The site on this target, a PqqD family protein from Kitasatospora, posed a mixed chemical problem. An exposed strand edge offered backbone hydrogen bonds, while the helices beside it set nonpolar side chains among acidic ones. All structures and binding effects described here were inferred by computation, and none was measured.

Target sequence: MLTDDSARPVRSLHVRVRVFGDVVLLGSASRQSFELSEPAALLWRMLDGRHSVHALCRDFGAEYGLTAQEVREDVLEVLASFVEAGLVDDAGPGTVARGHRTADTEQT

Starting nanobody (VHH): EVQLQASGGGLVQAGGSLRLSCAASRSLSDIFEAGWYRQAPGKQRELVASIINYYIKTYPDSVKGRFAISRDNAENTVYLQMNSLKPEDTAVYYCNTITRDGRDFWGQGTQVTVSS

Folding the sequences together gives this model.
């Protein structure tokens, strides 16, 4: 799913963000609220569709003084959690076979 | 196989608090998602809180700001803190887990009764 280092995860169009200290509460059309842990909130802020999974691992690891490889499994688990919660689209930068992803330029 | 033991229910006055516990028979590190559901007589079971891995907690609007889910890996236990309880929160509460390989398991319910 989001295991390809070239994939570019992006926050879903249906999510609005509220921030309270270290916890991000996300309002959604589904009438649910989400609370993010500190590492999830950190990663969430990076999901603008312009960061590859490789870049996310590098930048996330840097915040904890760790290499991209040392945090890769943790980053993938956070991304999987976002996918399960419906907060992140798992489409990459788009392949030629899949067409263009114009909606991501409007989310940022 | 995961066995779940729910406890902590009881009778409480409106405005009061209760804390539910769900003890798991195996390490919570094998659990991808845990949640609490409730079912009142004659109604369908509904989600009241979930925690995905260690990272994301989810609540319906009906309990937002009143209920808090947490997990304690050292005790292999998932908790539901329920504050500002209302009579409409009266139900049997069930805990549920989903393992990393996608299997779900349910505990026995614990009765919560909120008197006006």

Numbering is sequential along each chain, with no antibody scheme, and residues belong to the binder unless labelled as the target's.

At the start, the backbones of Y55, K57 and Y59 in CDR2 and framework D61 paired with target S37, E35, S33 and R31, respectively. I52 and I56 lay against the helix around target S81, and R100 in CDR3 formed a salt bridge with target E77. Each step was built on, and compared with, the best design so far, called the incumbent.

## Step 1: Three CDR2 positions

The variant with Y55->G, I56->T and Y59->I was predicted to bind far less strongly than the starting design, which stayed the incumbent. Y55 had rested on target P39, E77 and V78, I56 on a patch including target F34, L36 and F82, and Y59 on target E35. The variant could not be placed reliably. Lost nonpolar surface was a plausible cause, though no single change could be blamed.

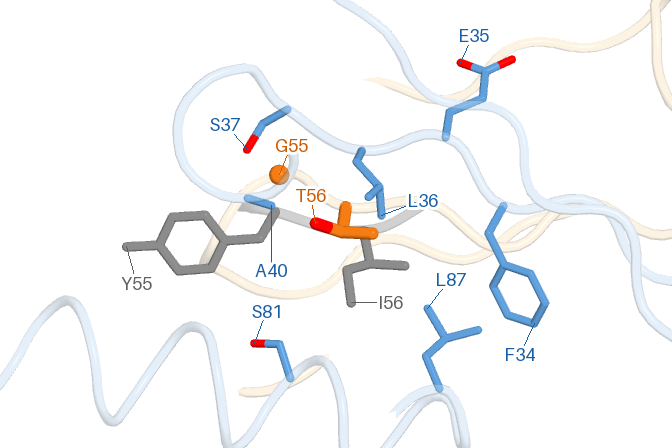
I56->T and Y55->G laid onto the earlier pose near target F34, L36 and S37, with old side chains gray, new ones orange and target residues blue. The close-ups each come from a single predicted structure, whose polar contacts are dashed; the text follows the consensus of the predictions, so the two can differ.

## Step 2: Position 54

After Y54->E, the computed affinity was higher, and the change was carried forward. Both the old and new CDR2 residues only grazed target S37, so their own contacts did not explain the gain. Neighboring N53 acquired a hydrogen bond to target S81, which suggested an indirect effect on the loop.

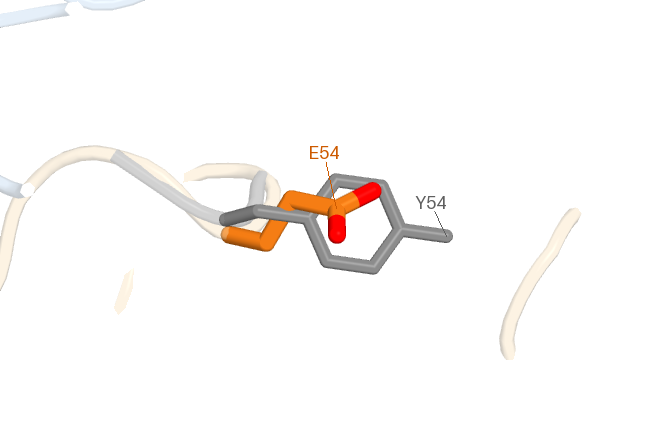
Y54->E, with no target residue close enough to draw.

## Step 3: Positions 56 to 59

Together, I56->M, K57->N, T58->M and Y59->N were classed as strongly affinity-reducing in the prediction and were dropped. This stretch had paired with target E35 and S33 and covered target F34. No dependable pose emerged. Replacing β-branched isoleucine and threonine and adding two asparagines may have disfavored the extended backbone needed for pairing.

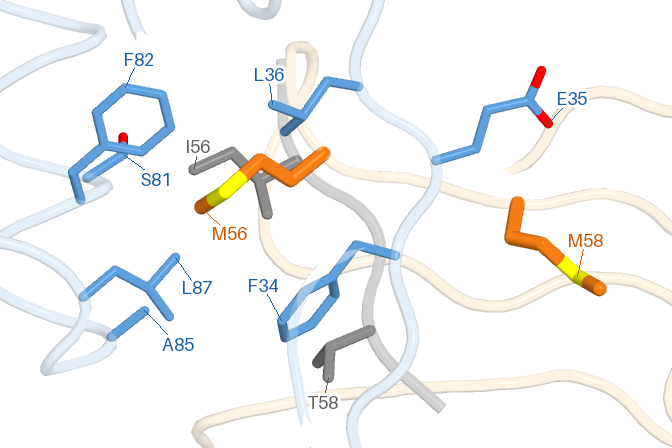
I56->M and T58->M near target F34, L36 and F82.

## Step 4: All three CDRs

The combination of F32->Y, Y55->S, Y59->N and R100->S was expected to weaken binding greatly, so the incumbent stood. F32 in CDR1 had touched target A80 and E84. The other changes removed two packing rings and the charge that paired with target E77. Any of these could have mattered, and the new contacts remained uncertain.

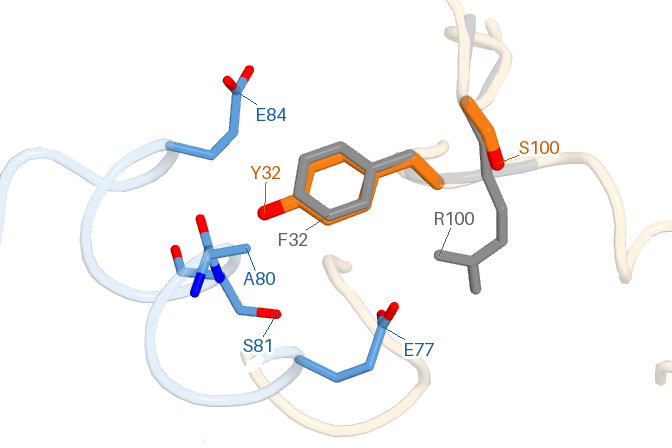
F32->Y and R100->S laid onto the earlier pose near target E77, A80 and E84.

## Step 5: Position 33

E33->W gave a binder modelled as far looser than the incumbent, and it was discarded. E33 in CDR1 had sat close to the like charge of target E84. Tryptophan removed that charge yet yielded no convincing complex, perhaps because its ring was too bulky for the space.

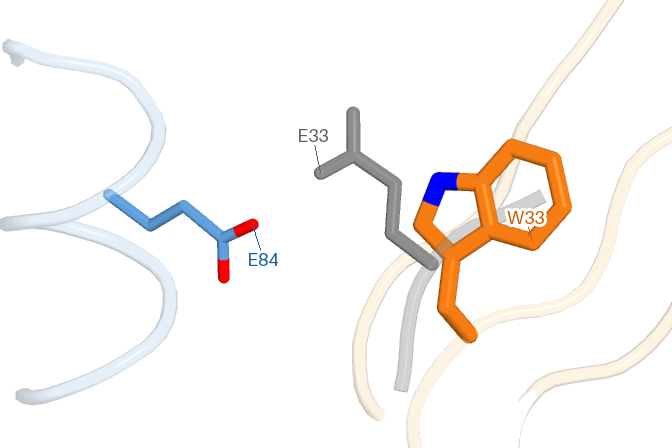
E33->W beside target E84.

## Step 6: CDR1 and the CDR2 strand

The variant carrying F32->W, I56->V, T58->V and Y59->T was predicted to bind more strongly and became the incumbent. W32 met target A80 and S81, where F32 had met target A80 and E84. V56 retained target F34, L36, S81 and F82 but lost target A85. V58 gave up threonine's hydrogen bond to the target S33 backbone and lay against target Q32 and F34. T59 kept its backbone bond but no longer covered target E35.

Elsewhere, Y55 exchanged target P39 for target A40, and N53 lost its bond to target S81. Three β-branched residues may have suited the paired strand, but the four changes shared the credit.

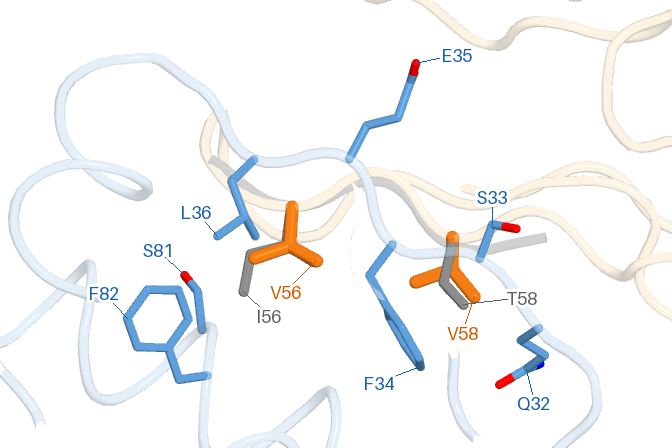
I56->V and T58->V near target Q32, F34, L36 and F82.

## Step 7: Position 52

After I52->W, the predicted affinity was far lower, and isoleucine was retained. I52 had fitted against target S81, E84 and A85. With tryptophan, no trustworthy placement was found, which suggested too little room for an indole against this helix.

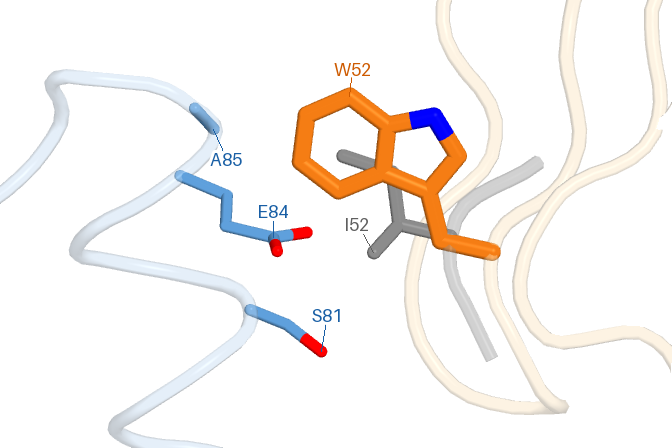
I52->W beside target S81, E84 and A85.

## Step 8: Position 59 and CDR3

The set T59->F, I98->F and G102->R was computed to be roughly affinity-neutral and was not adopted. F59 kept the backbone bond to target S33 and restored packing against target E35, while E33 gained a hydrogen bond to target H100. Neither CDR3 position held a steady contact before or after. A ring at position 59 thus seemed optional.

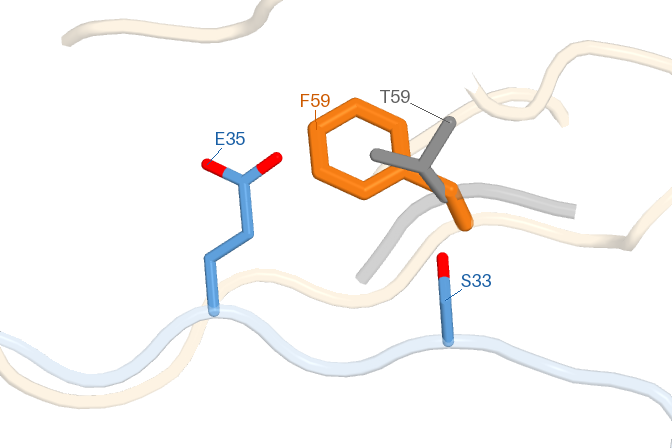
T59->F beside target S33 and E35.

## Step 9: Positions 54 to 56 and 104

E54->R, Y55->M, V56->P and D104->E were together expected to weaken binding sharply and were set aside. E54 had scarcely reached the target and D104 had no lasting contact, whereas Y55 and V56 were well packed. Losing the ring or constraining the strand with proline could have been responsible, although there was no reliable pose to show it.

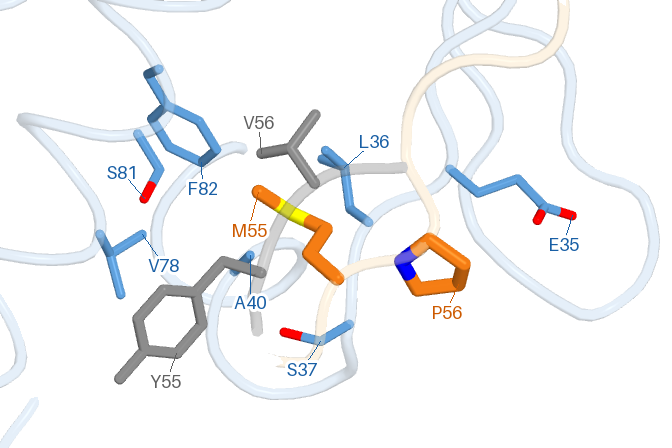
Y55->M and V56->P laid onto the earlier pose near target L36, S37, V78 and F82.

## Step 10: Arginine at 55

Y55->R left the binder far looser in the model, and the incumbent held. Tyrosine had nestled against target A40, E77, V78 and S81. Arginine might have paired with the nearby acid, but it produced no credible complex. This spot appeared to favor aromatic packing over a complementary charge.

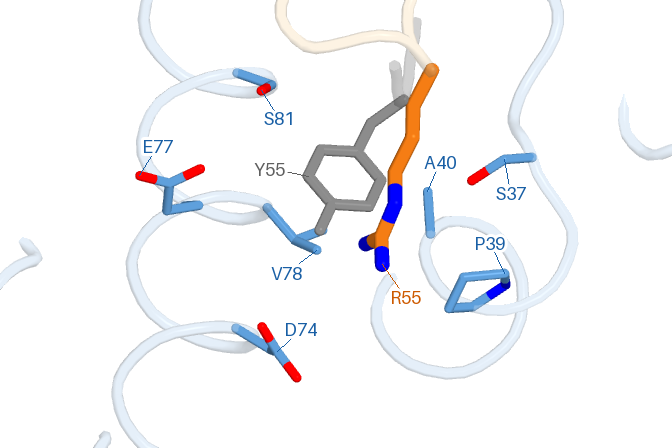
Y55->R laid onto the earlier pose near target A40, D74, E77 and V78.

## Step 11: Positions 55, 59 and 102

The Y55->V, T59->V and G102->F variant was predicted to bind far less strongly and was not kept. Its placement was unresolved. T59 had bonded through its backbone and G102 had no stable contact, so the likeliest cause, though not isolated, was that valine could not fill the space of the Y55 ring.

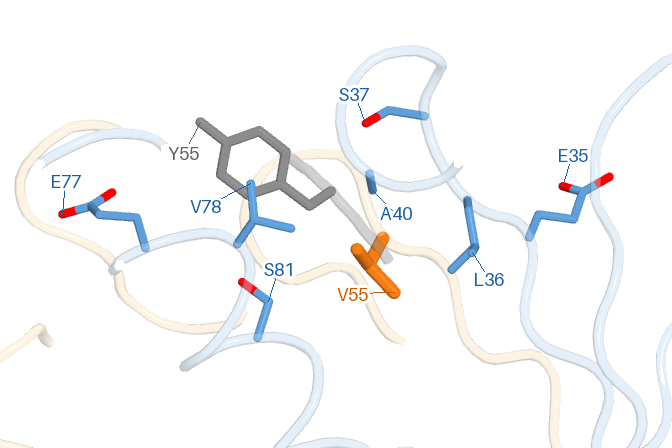
Y55->V laid onto the earlier pose near target A40, E77 and V78.

## Step 12: Four CDR2 positions

After N53->T, Y55->E, V58->L and T59->S, the computed affinity was far lower, and the incumbent remained. N53 had hydrogen-bonded to target E77, while V58 and T59 had lined the target strand. No new contacts could be assigned with confidence. Putting an acid in place of the ring beside target E77 may have added repulsion to lost packing.

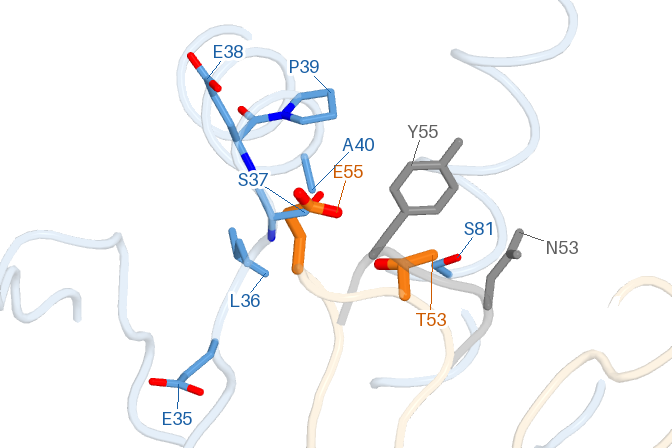
Y55->E and N53->T laid onto the earlier pose near target S37, E38, A40 and S81.

## Step 13: Phenylalanine at 55

Y55->F was expected to weaken binding, so tyrosine stayed. F55 preserved the backbone bond to target S37 and contact with target E77, V78 and S81, but lost target A40. K57 gained packing against target E35, and K64 came near the like charge of target R18. The ring seemed sufficient to hold the pose, with the hydroxyl improving the fit.

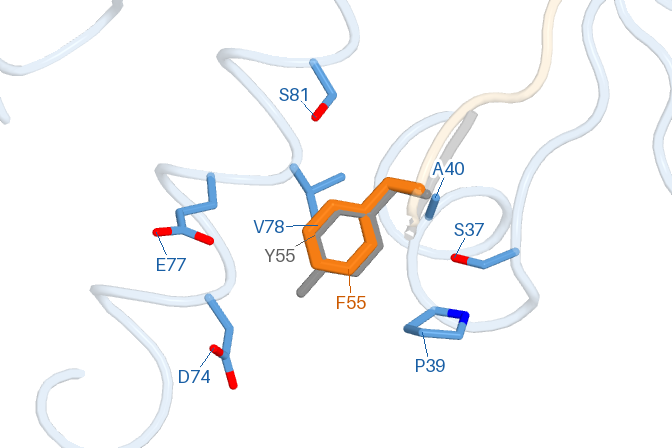
Y55->F near target S37, A40, E77 and V78.

## Step 14: Position 102

G102->E was predicted to be about affinity-neutral and was not carried forward. Neither residue made a persistent target contact, consistent with a CDR3 position outside the working interface.

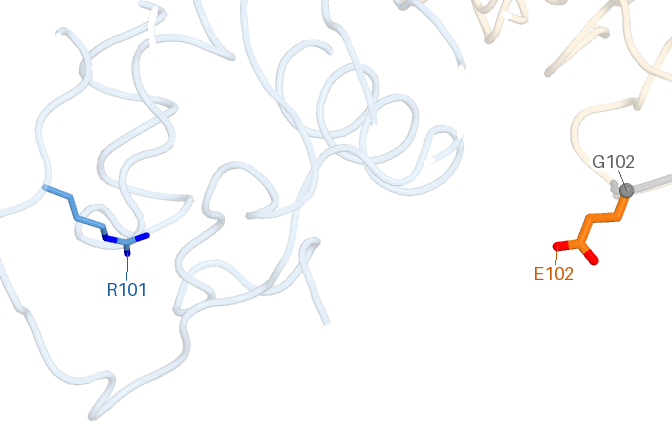
G102->E with target R101.

## Step 15: Position 56

V56->K gave a binder computed to be far looser, and valine was kept. V56 had sat between strand and helix, among target F34, L36, S81 and F82. The lysine variant found no clear pose, probably because burying a charge in this largely nonpolar patch was costly.

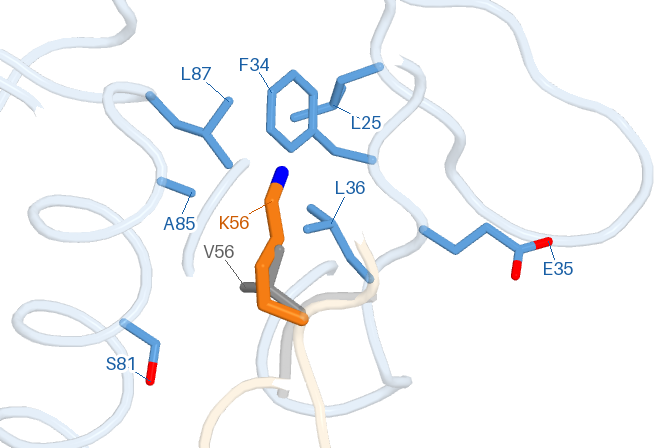
V56->K laid onto the earlier pose near target F34, L36, A85 and L87.

## Step 16: CDR1 and position 100

The variant with W32->Q, E33->I and R100->K was predicted to bind more strongly and became the incumbent. Q32 lost tryptophan's contacts with target A80 and S81, I33 packed against target E84, and K100 preserved the salt bridge to target E77. N53 went from hydrogen bonding with that glutamate to packing against it, and regained its bond to target S81. Relieving repulsion at position 33 without tryptophan's bulk was a plausible benefit, but that change was never tested alone.

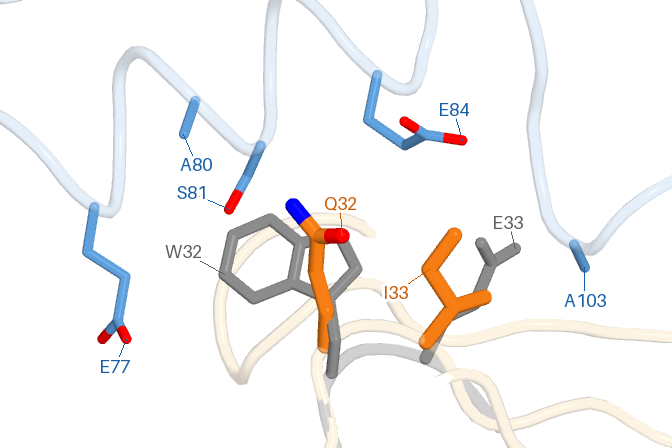
W32->Q and E33->I near target E77, A80, S81 and E84.

## The final design

The design from step 16 was the best overall, combining the changes from steps 2, 6 and 16. It was predicted to bind far better than the start, with moderate confidence in its modelled interface.

Final sequence: EVQLQASGGGLVQAGGSLRLSCAASRSLSDIQIAGWYRQAPGKQRELVASIINEYVKVTPDSVKGRFAISRDNAENTVYLQMNSLKPEDTAVYYCNTITKDGRDFWGQGTQVTVSS

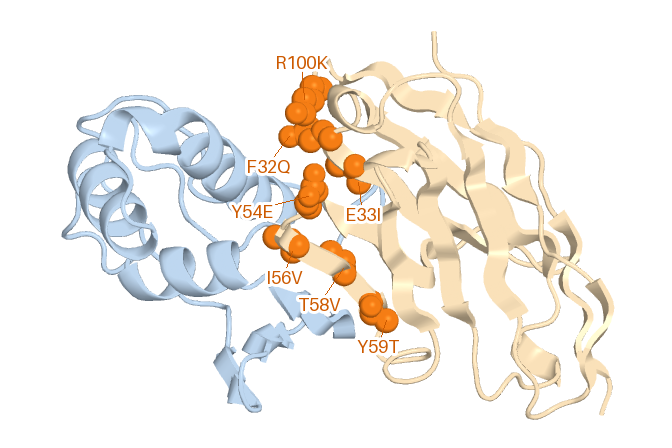
The whole final complex, with the target pale blue, the binder pale orange and side chains that differ from the start as orange spheres.

The predictions favored a binder that paired with the target strand through the backbones of positions 55, 57, 59 and 61. The clearest side-chain preferences were tyrosine at 55, a compact nonpolar residue such as valine or isoleucine at 56, and isoleucine over tryptophan at 52. Valine at 58 and threonine at 59 suited the strand as part of a group, and glutamate was preferred to tyrosine at 54.

Along the acidic helix, the favored design had a modest nonpolar side chain at 33 against target E84 and a positive charge at 100 facing target E77. Positions 32 and 102 appeared more permissive. The predictions argued against removing the ring at 55, placing lysine at 56, or crowding 33 or 52 with tryptophan.